# Mutating a minibinder against a Flammeovirga hemerythrin-like protein

The target is a hemerythrin-like domain-containing protein from Flammeovirga.

Target sequence: MKRNENLIPLSHEHHHGLVFCHRLKKLNHTDQLTAVRYINDYYENHLRNHFTEEENTLAYLINDEKIKRRFLNDHNIISNIITNINITPSDVIEQGLALSQIINNHIRFEERILFPWLEENLSDKELFGIGNDLNVEVTEIEGHAFEPEFWEN

Starting minibinder: MTVEEVYEKFEEELDKTNSDKEYYDLLYSFAKDLLEAVREEGELTPQEKEDIAYDIDMRFYGSELKEGKKIYEELLKEAE

Structure prediction before any mutation:
């Protein structure tokens, strides 16, 4: 069974999110200022909108309390880590590694638990509504627009 | 290797990649190892196999690596 077409735009963004996670593991190849700038660039240009669109289009449809709580809490945890990186930028290498792990786990939760739940529990009309309501534009060259490409050795 | 061991090896190897290209090369190796583990591990439920297939599909989504898409399709067949 393929991913429901109305959820595919979110899965496409998750692919880029995993590339971001891989690159976060290489922050020790650059300086502190560049590392913070990279995280902020990804958040401001991609991740914030991804979370906003998911919350606006999915949250009210999630009738399972545990799934809904995990969904919202993971977004809050990720946002808080990024806030803390900006408050204490000297921790960015360590916090970037934590961020990489937490985003990876969140993407796995959405792809393995949340999206299958939506596909099983929503009507075709509700799923179509998600596809119509999503306002996501993902740059195909996410991360390629950032200089320096510290993840390239 | 079991499915769990393949995932553990993948996580360990991610620290060693030095480019986006190396990351995608590792993904391909990981996908191949997963398919083999799924075929050898007789205790996996159809749902567990399907979840593994979806993980591979998502990781290769939007990439130019058509070989990963073929492995995803084979994993789906294992879940049937």

Every structure here is predicted, and every effect comes from comparing computed interfaces rather than from measurement.

## Step 1: p.Thr17Val, p.Asp20Leu, p.Arg59Tyr, p.Ser63Gly

The model suggests that these mutations leave affinity far lower than at the start, with no reliable pose. In the starting binder, Asp20 on helix 2 forms a salt bridge with target Arg23 and hydrogen bonds with His22 and Trp151. A leucine side chain can do neither, which makes it a suspect, though the other mutations may share the blame.

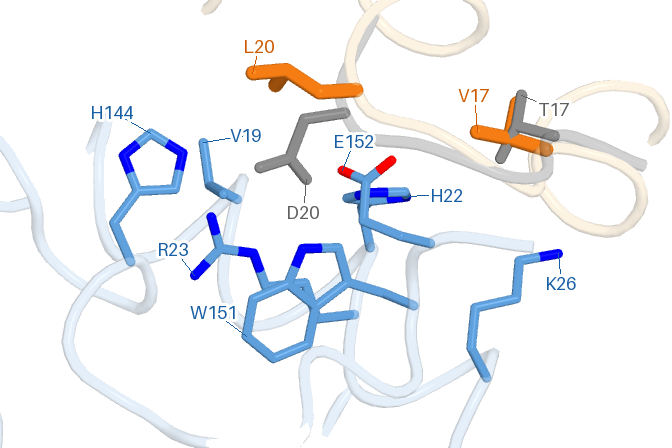
Binder p.Asp20Leu and p.Thr17Val overlaid on the starting pose near target His22, Arg23 and Lys26, with old side chains gray, new ones orange and target residues blue. Throughout, dashed lines are the polar contacts of just the one model drawn; the discussion ignores those that don't recur across predictions.

## Step 2: p.Tyr7Arg, p.Leu14Val, p.Tyr23Arg, p.Tyr24Glu

Against the current lead, still the starting design, this set likely loses heavily on binding, and its placement is uncertain. Binder Tyr7 hydrogen-bonds to target Arg112, while Tyr23 and Tyr24 lie against target His22 and His15. Replacing these rings with charged groups probably costs packing, and Arg7 may also repel target Arg112.

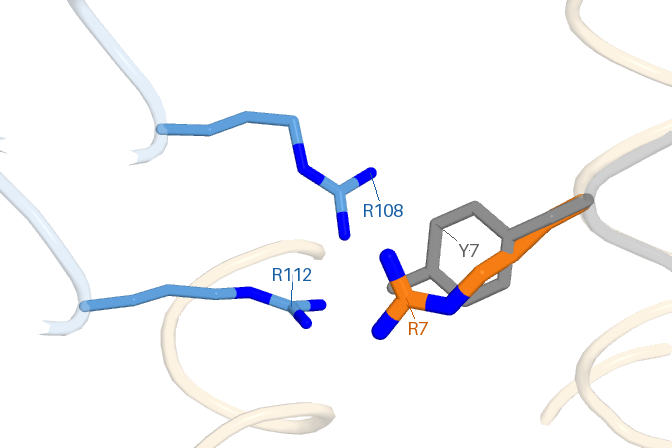
Binder p.Tyr7Arg overlaid on the starting pose, with target Arg108 and Arg112.

## Step 3: p.Glu50Leu, p.Ile56Val, p.Met58Ile, p.Lys66Glu

Incorporating these mutations is predicted to boost affinity, and all four carry forward. On helix 3, Met58 contacts target His14, Leu18, Ile107 and Glu111. Ile58 keeps Leu18 and Glu111, trades the others for Ser11, and hydrogen-bonds through its backbone to His15. Binder Tyr54 shifts its packing from target Met1 to Arg3, and binder Leu76 reaches target Lys2.

The shorter, branched isoleucine may seat the helix better. It is not tested alone, but position 50 only grazes the target, and 56 and 66 make no lasting contact.

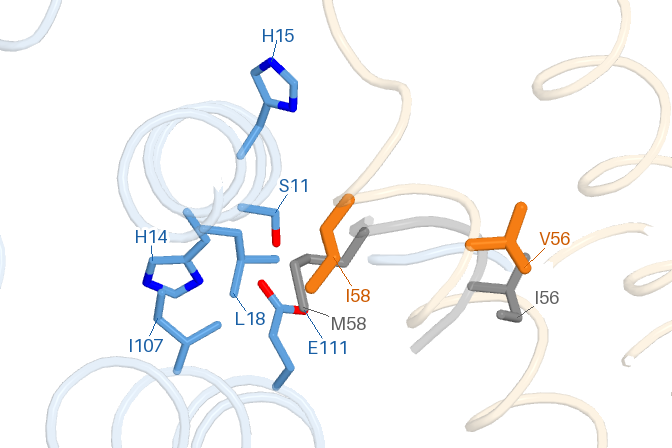
Binder p.Met58Ile and p.Ile56Val, with target Ser11, His15, Leu18 and Glu111.

## Step 4: p.Thr17Glu, p.Asn18Lys, p.Ile58Leu, p.Arg59Leu

The modeling suggests that this combination greatly loosens binding relative to the current lead. It alters binder loop residues 17 and 18, which hold target Lys26 and Asn153, and both helix 3 residues resting on target Leu18. Without a dependable pose, we cannot tell which patch suffers.

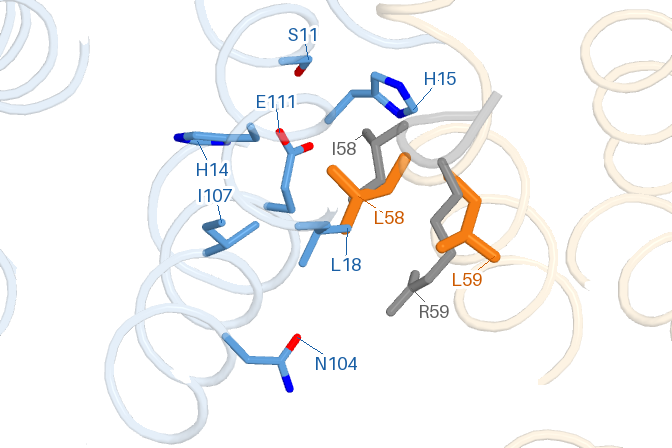
Binder p.Ile58Leu and p.Arg59Leu, with target His15, Leu18 and Glu111.

## Step 5: p.Arg59Met

The predicted interaction of the p.Arg59Met variant gains strength, making it the current lead. Met59 keeps the backbone hydrogen bond to target His15 but gives up arginine's packing on Leu18. Binder Tyr23 picks up target Val19, while Tyr61 loses its backbone bond to target His15. These exchanges do not clearly explain the gain; removing a positive charge from a face that meets several target arginines may help.

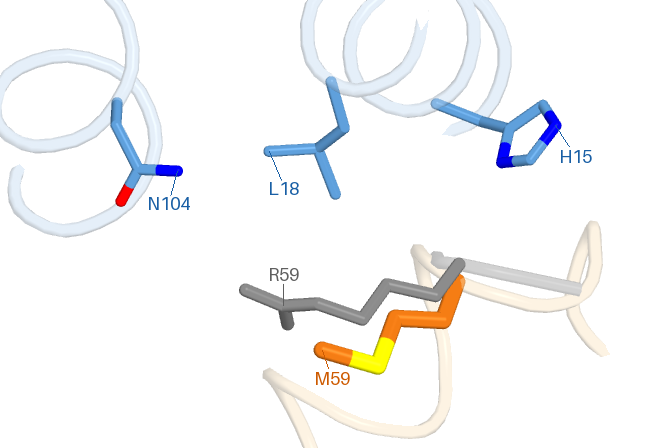
Binder p.Arg59Met, with target His15, Leu18 and Asn104.

## Step 6: p.Met59Tyr

The model puts affinity far lower with p.Met59Tyr, so methionine stays. Tyr59 retains the backbone bond to target His15 and restores contact with Leu18, so no lost contact accounts for the drop. Perhaps the rigid ring fits poorly where a slim, neutral chain is comfortable.

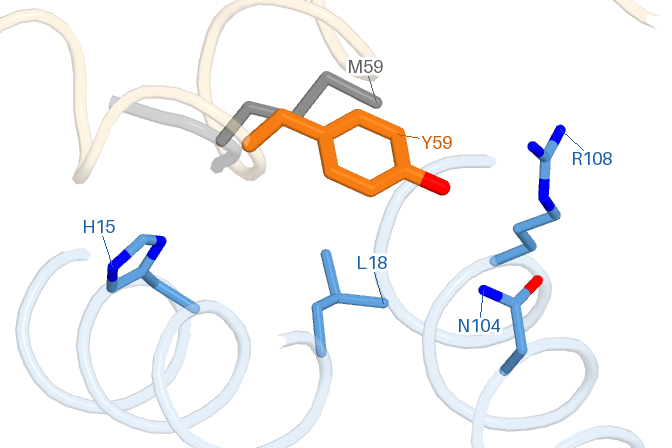
Binder p.Met59Tyr, with target His15, Leu18, Asn104 and Arg108.

## Step 7: p.Asp15Trp, p.Leu50Ile, p.Ile58Leu, p.Phe60Gly

This set likely loses to the current lead on binding. On helix 1, Trp15 lies against target Lys25 and Leu97 but forfeits aspartate's salt bridge to Lys25. Ile50 lets go of target Met1, Gly60 loses a glancing contact with target His15, and Leu58 adds packing on target His14 and His15. The added packing may not make up for the missing charge pair or a floppier glycine loop.

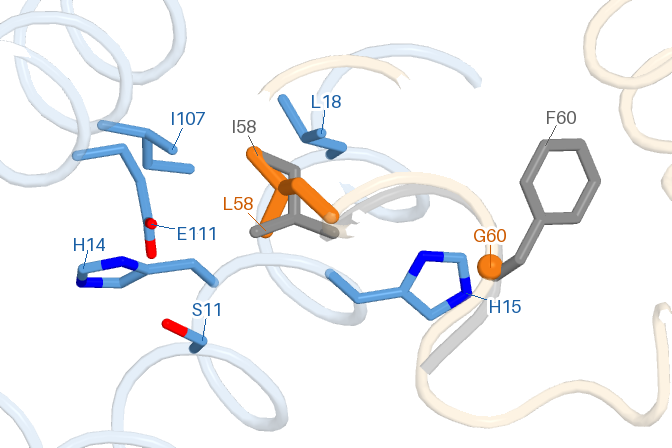
Binder p.Ile58Leu and p.Phe60Gly, with target His14, His15 and Leu18.

## Step 8: p.Glu4Lys, p.Leu27Ala, p.Pro46Glu, p.Glu64Tyr

The modeled complex suggests that these mutations tighten binding, and all four join the current lead. None of the positions contacts the target consistently, before or after. Elsewhere, binder Leu14 settles onto target Lys25, and binder Tyr23 leaves target Val19. The contacts offer no clear explanation, and the benefit may come indirectly from how the helices sit together.

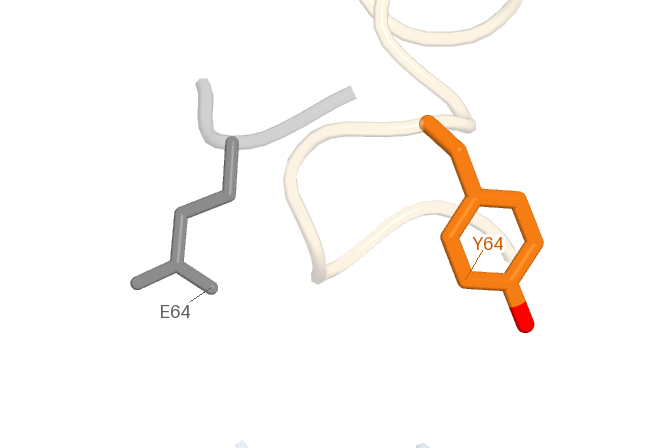
Binder p.Glu64Tyr, with the old binder overlaid on the new pose and no target residue close enough to draw.

## Step 9: p.Tyr23Lys

The computed interaction of the p.Tyr23Lys variant loses strength against the current lead. Tyr23 rests on target His22, whereas Lys23 meets target His12 in a different pose. The ring probably helps fix the binder's orientation in a way that flexible, charged lysine cannot.

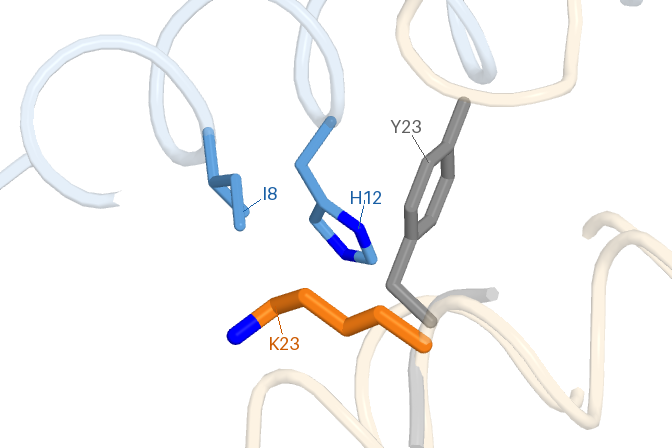
Binder p.Tyr23Lys near target Ile8 and His12, with the old binder overlaid on the new pose.

## Step 10: p.Leu14Lys, p.Tyr54His, p.Ile58Gln, p.Leu65Phe

The model suggests that this group leaves affinity far lower than before. Lys14 loses leucine's hold on target Lys25 and Lys26, possibly through charge repulsion. His54 still bonds to the target backbone but no longer reaches Pro116, and polar Gln58 loses target Leu18. Position 65 stays off the interface. Lost nonpolar packing plausibly outweighs the gains, which include a hydrogen bond from binder Tyr7 to target Arg112.

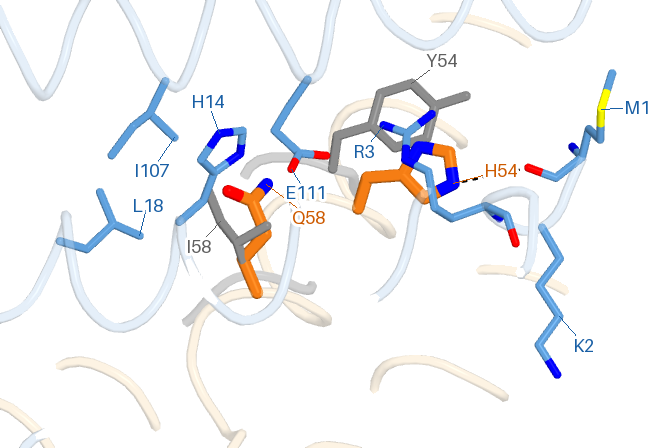
Binder p.Ile58Gln and p.Tyr54His, with target Met1, Arg3, Leu18 and Glu111.

## Step 11: p.Leu14Gln, p.Asp20Glu, p.Asp55Ile, p.Leu65Trp

Against the current lead, these mutations likely lose badly on binding, and no convincing complex emerges. Ile55 cannot replace aspartate's salt bridges to target Arg108 and Arg112. Glu20 preserves the charge, but its extra methylene may misalign the bonds around target Arg23. Neither effect is isolated here.

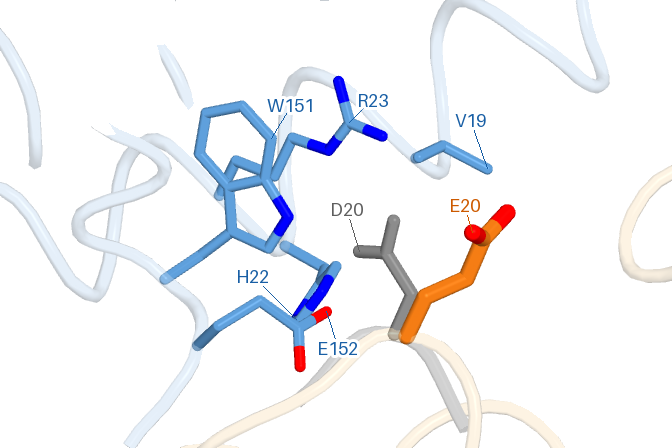
Binder p.Asp20Glu overlaid on the current lead's pose, with target His22, Arg23 and Trp151.

## Step 12: p.Asp15Glu, p.Tyr23Gln, p.Tyr54Gln, p.Ile58Trp

Incorporating this set is expected to reduce affinity sharply, and the pose is unresolved. The glutamines remove rings that rest on target His22, Arg3 and Pro116, while tryptophan may be too large for the space beside target Leu18 and Glu111.

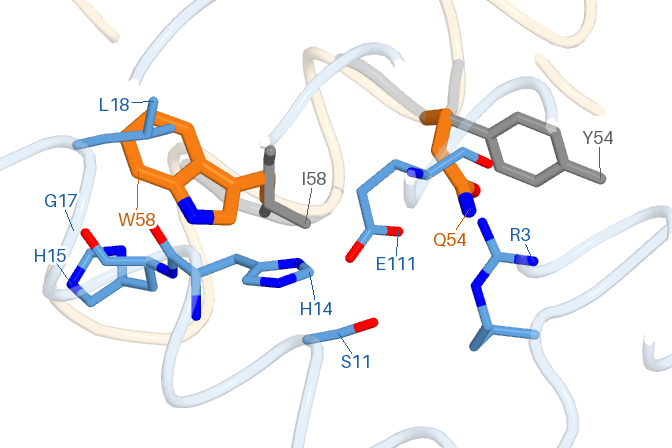
Binder p.Ile58Trp and p.Tyr54Gln overlaid on the current lead's pose, with target Arg3, Leu18 and Glu111.

## Step 13: p.Ser19Phe, p.Tyr23Gln, p.Ile58Gln, p.Tyr61Ser

Modeled binding is much looser with these mutations, and the binder cannot be placed reliably. In the current lead, loop residue Tyr61 covers target Ser11, His12 and His15, a span probably beyond serine. Packing at binder positions 23 and 58 may suffer too, as may the backbone pairing of position 19 with target Trp151.

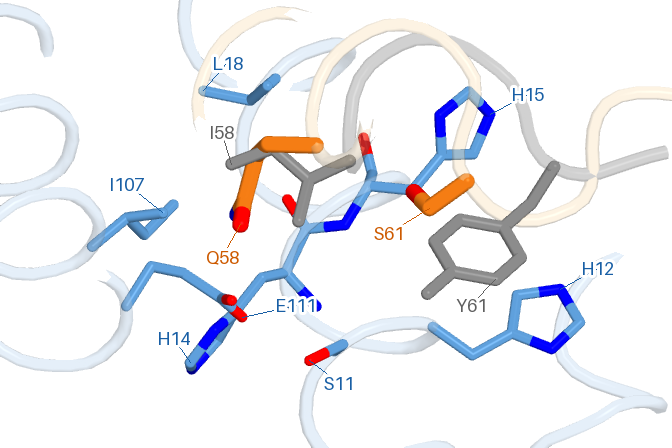
Binder p.Ile58Gln and p.Tyr61Ser overlaid on the current lead's pose, with target Ser11, His12, His15 and Leu18.

## Step 14: p.Glu11Met, p.Asn18Lys, p.Asp20Thr, p.Tyr24Ile

This variant's predicted interaction is far weaker than the current lead's, with no trustworthy pose. Thr20 lacks the charge to pair with target Arg23, and the Ile24 side chain cannot hydrogen-bond to target His15. Either could matter, as could the change at position 18, opposite target Asn153.

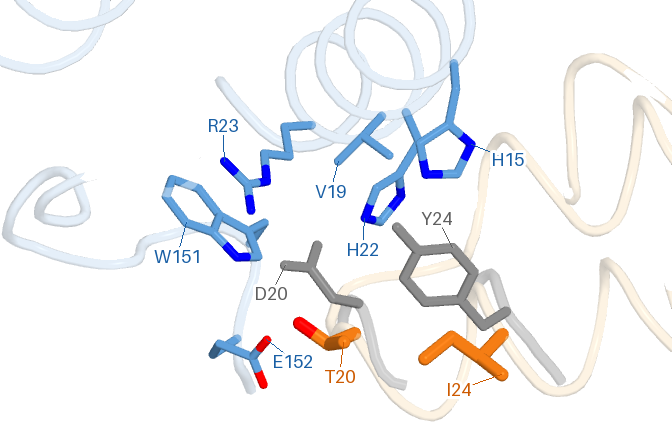
Binder p.Asp20Thr and p.Tyr24Ile overlaid on the current lead's pose, with target His15, His22 and Arg23.

## Step 15: p.Tyr24Val

The model suggests that p.Tyr24Val leaves affinity lower than in the current lead. Tyr24 both leans on target His15 and hydrogen-bonds to it, whereas Val24 makes no stable contact. Valine appears too short to reach across from helix 2.

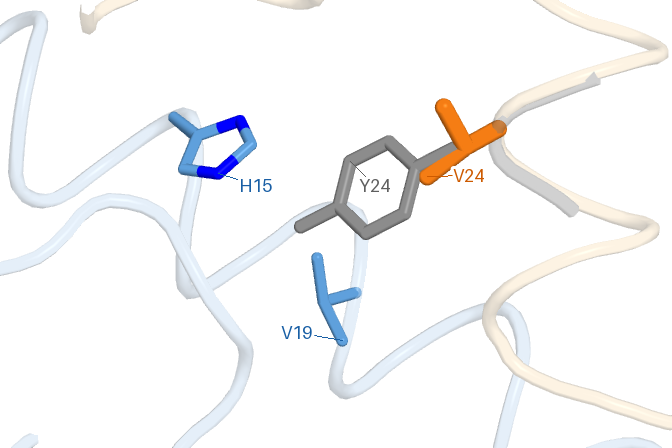
Binder p.Tyr24Val, with target His15 and Val19.

## Step 16: p.Asp20Ile

Against the current lead, p.Asp20Ile likely loses on binding by a wide margin, and it alone is enough to leave the pose undefined. Asp20 ties target His22 and Arg23 to Trp151 in the target's tail. Isoleucine offers these partners neither charge nor side-chain hydrogen bonds, suggesting that the carboxylate anchors the complex despite nearby target Glu152.

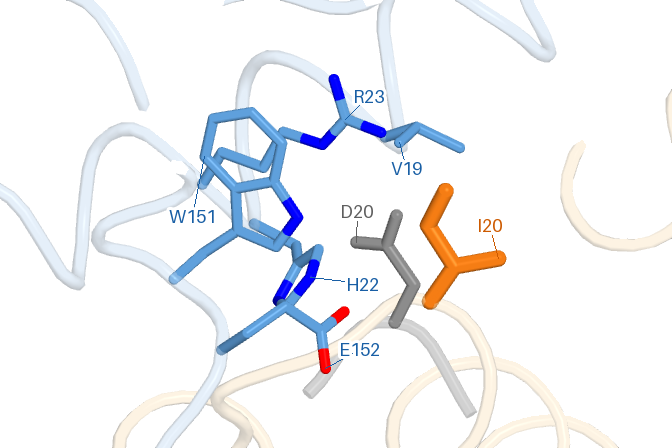
Binder p.Asp20Ile overlaid on the current lead's pose, with target His22, Arg23, Trp151 and Glu152.

## The final design

The best design comes from step 8 and is predicted to bind far better than the start. It carries p.Glu4Lys, p.Leu27Ala, p.Pro46Glu, p.Glu50Leu, p.Ile56Val, p.Met58Ile, p.Arg59Met, p.Glu64Tyr and p.Lys66Glu.

Final sequence: MTVKEVYEKFEEELDKTNSDKEYYDLAYSFAKDLLEAVREEGELTEQEKLDIAYDVDIMFYGSYLEEGKKIYEELLKEAE

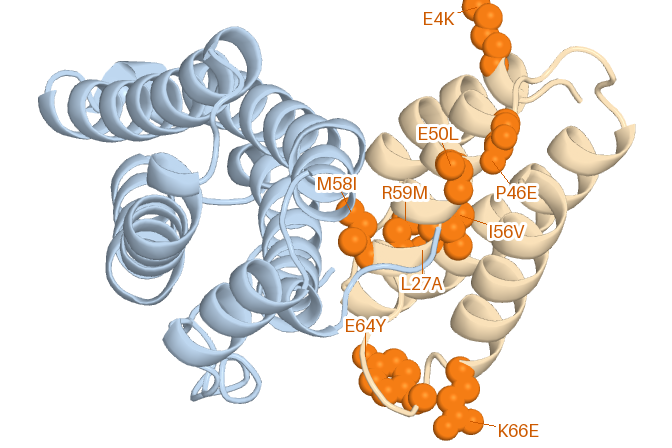
The final complex, with the target pale blue, the binder pale orange and side chains that differ from the start as orange spheres.

## What this target wants

The predictions favor acidic binder residues opposite the target's basic ones: above all Asp20 at Arg23 and, on evidence from grouped mutations, Asp15 at Lys25 and Asp55 at Arg108 and Arg112. They also favor binder tyrosines against target histidines, Tyr23 on His22 and Tyr24 on His15, with less direct support for binder Tyr54, Tyr61 and Leu14.

On helix 3, the predictions prefer moderately sized nonpolar side chains: methionine over arginine or tyrosine at 59, and probably isoleucine at 58. They argue against making position 20 hydrophobic, stripping the rings from 23 and 24, or adding bulk at 59 simply to gain contact.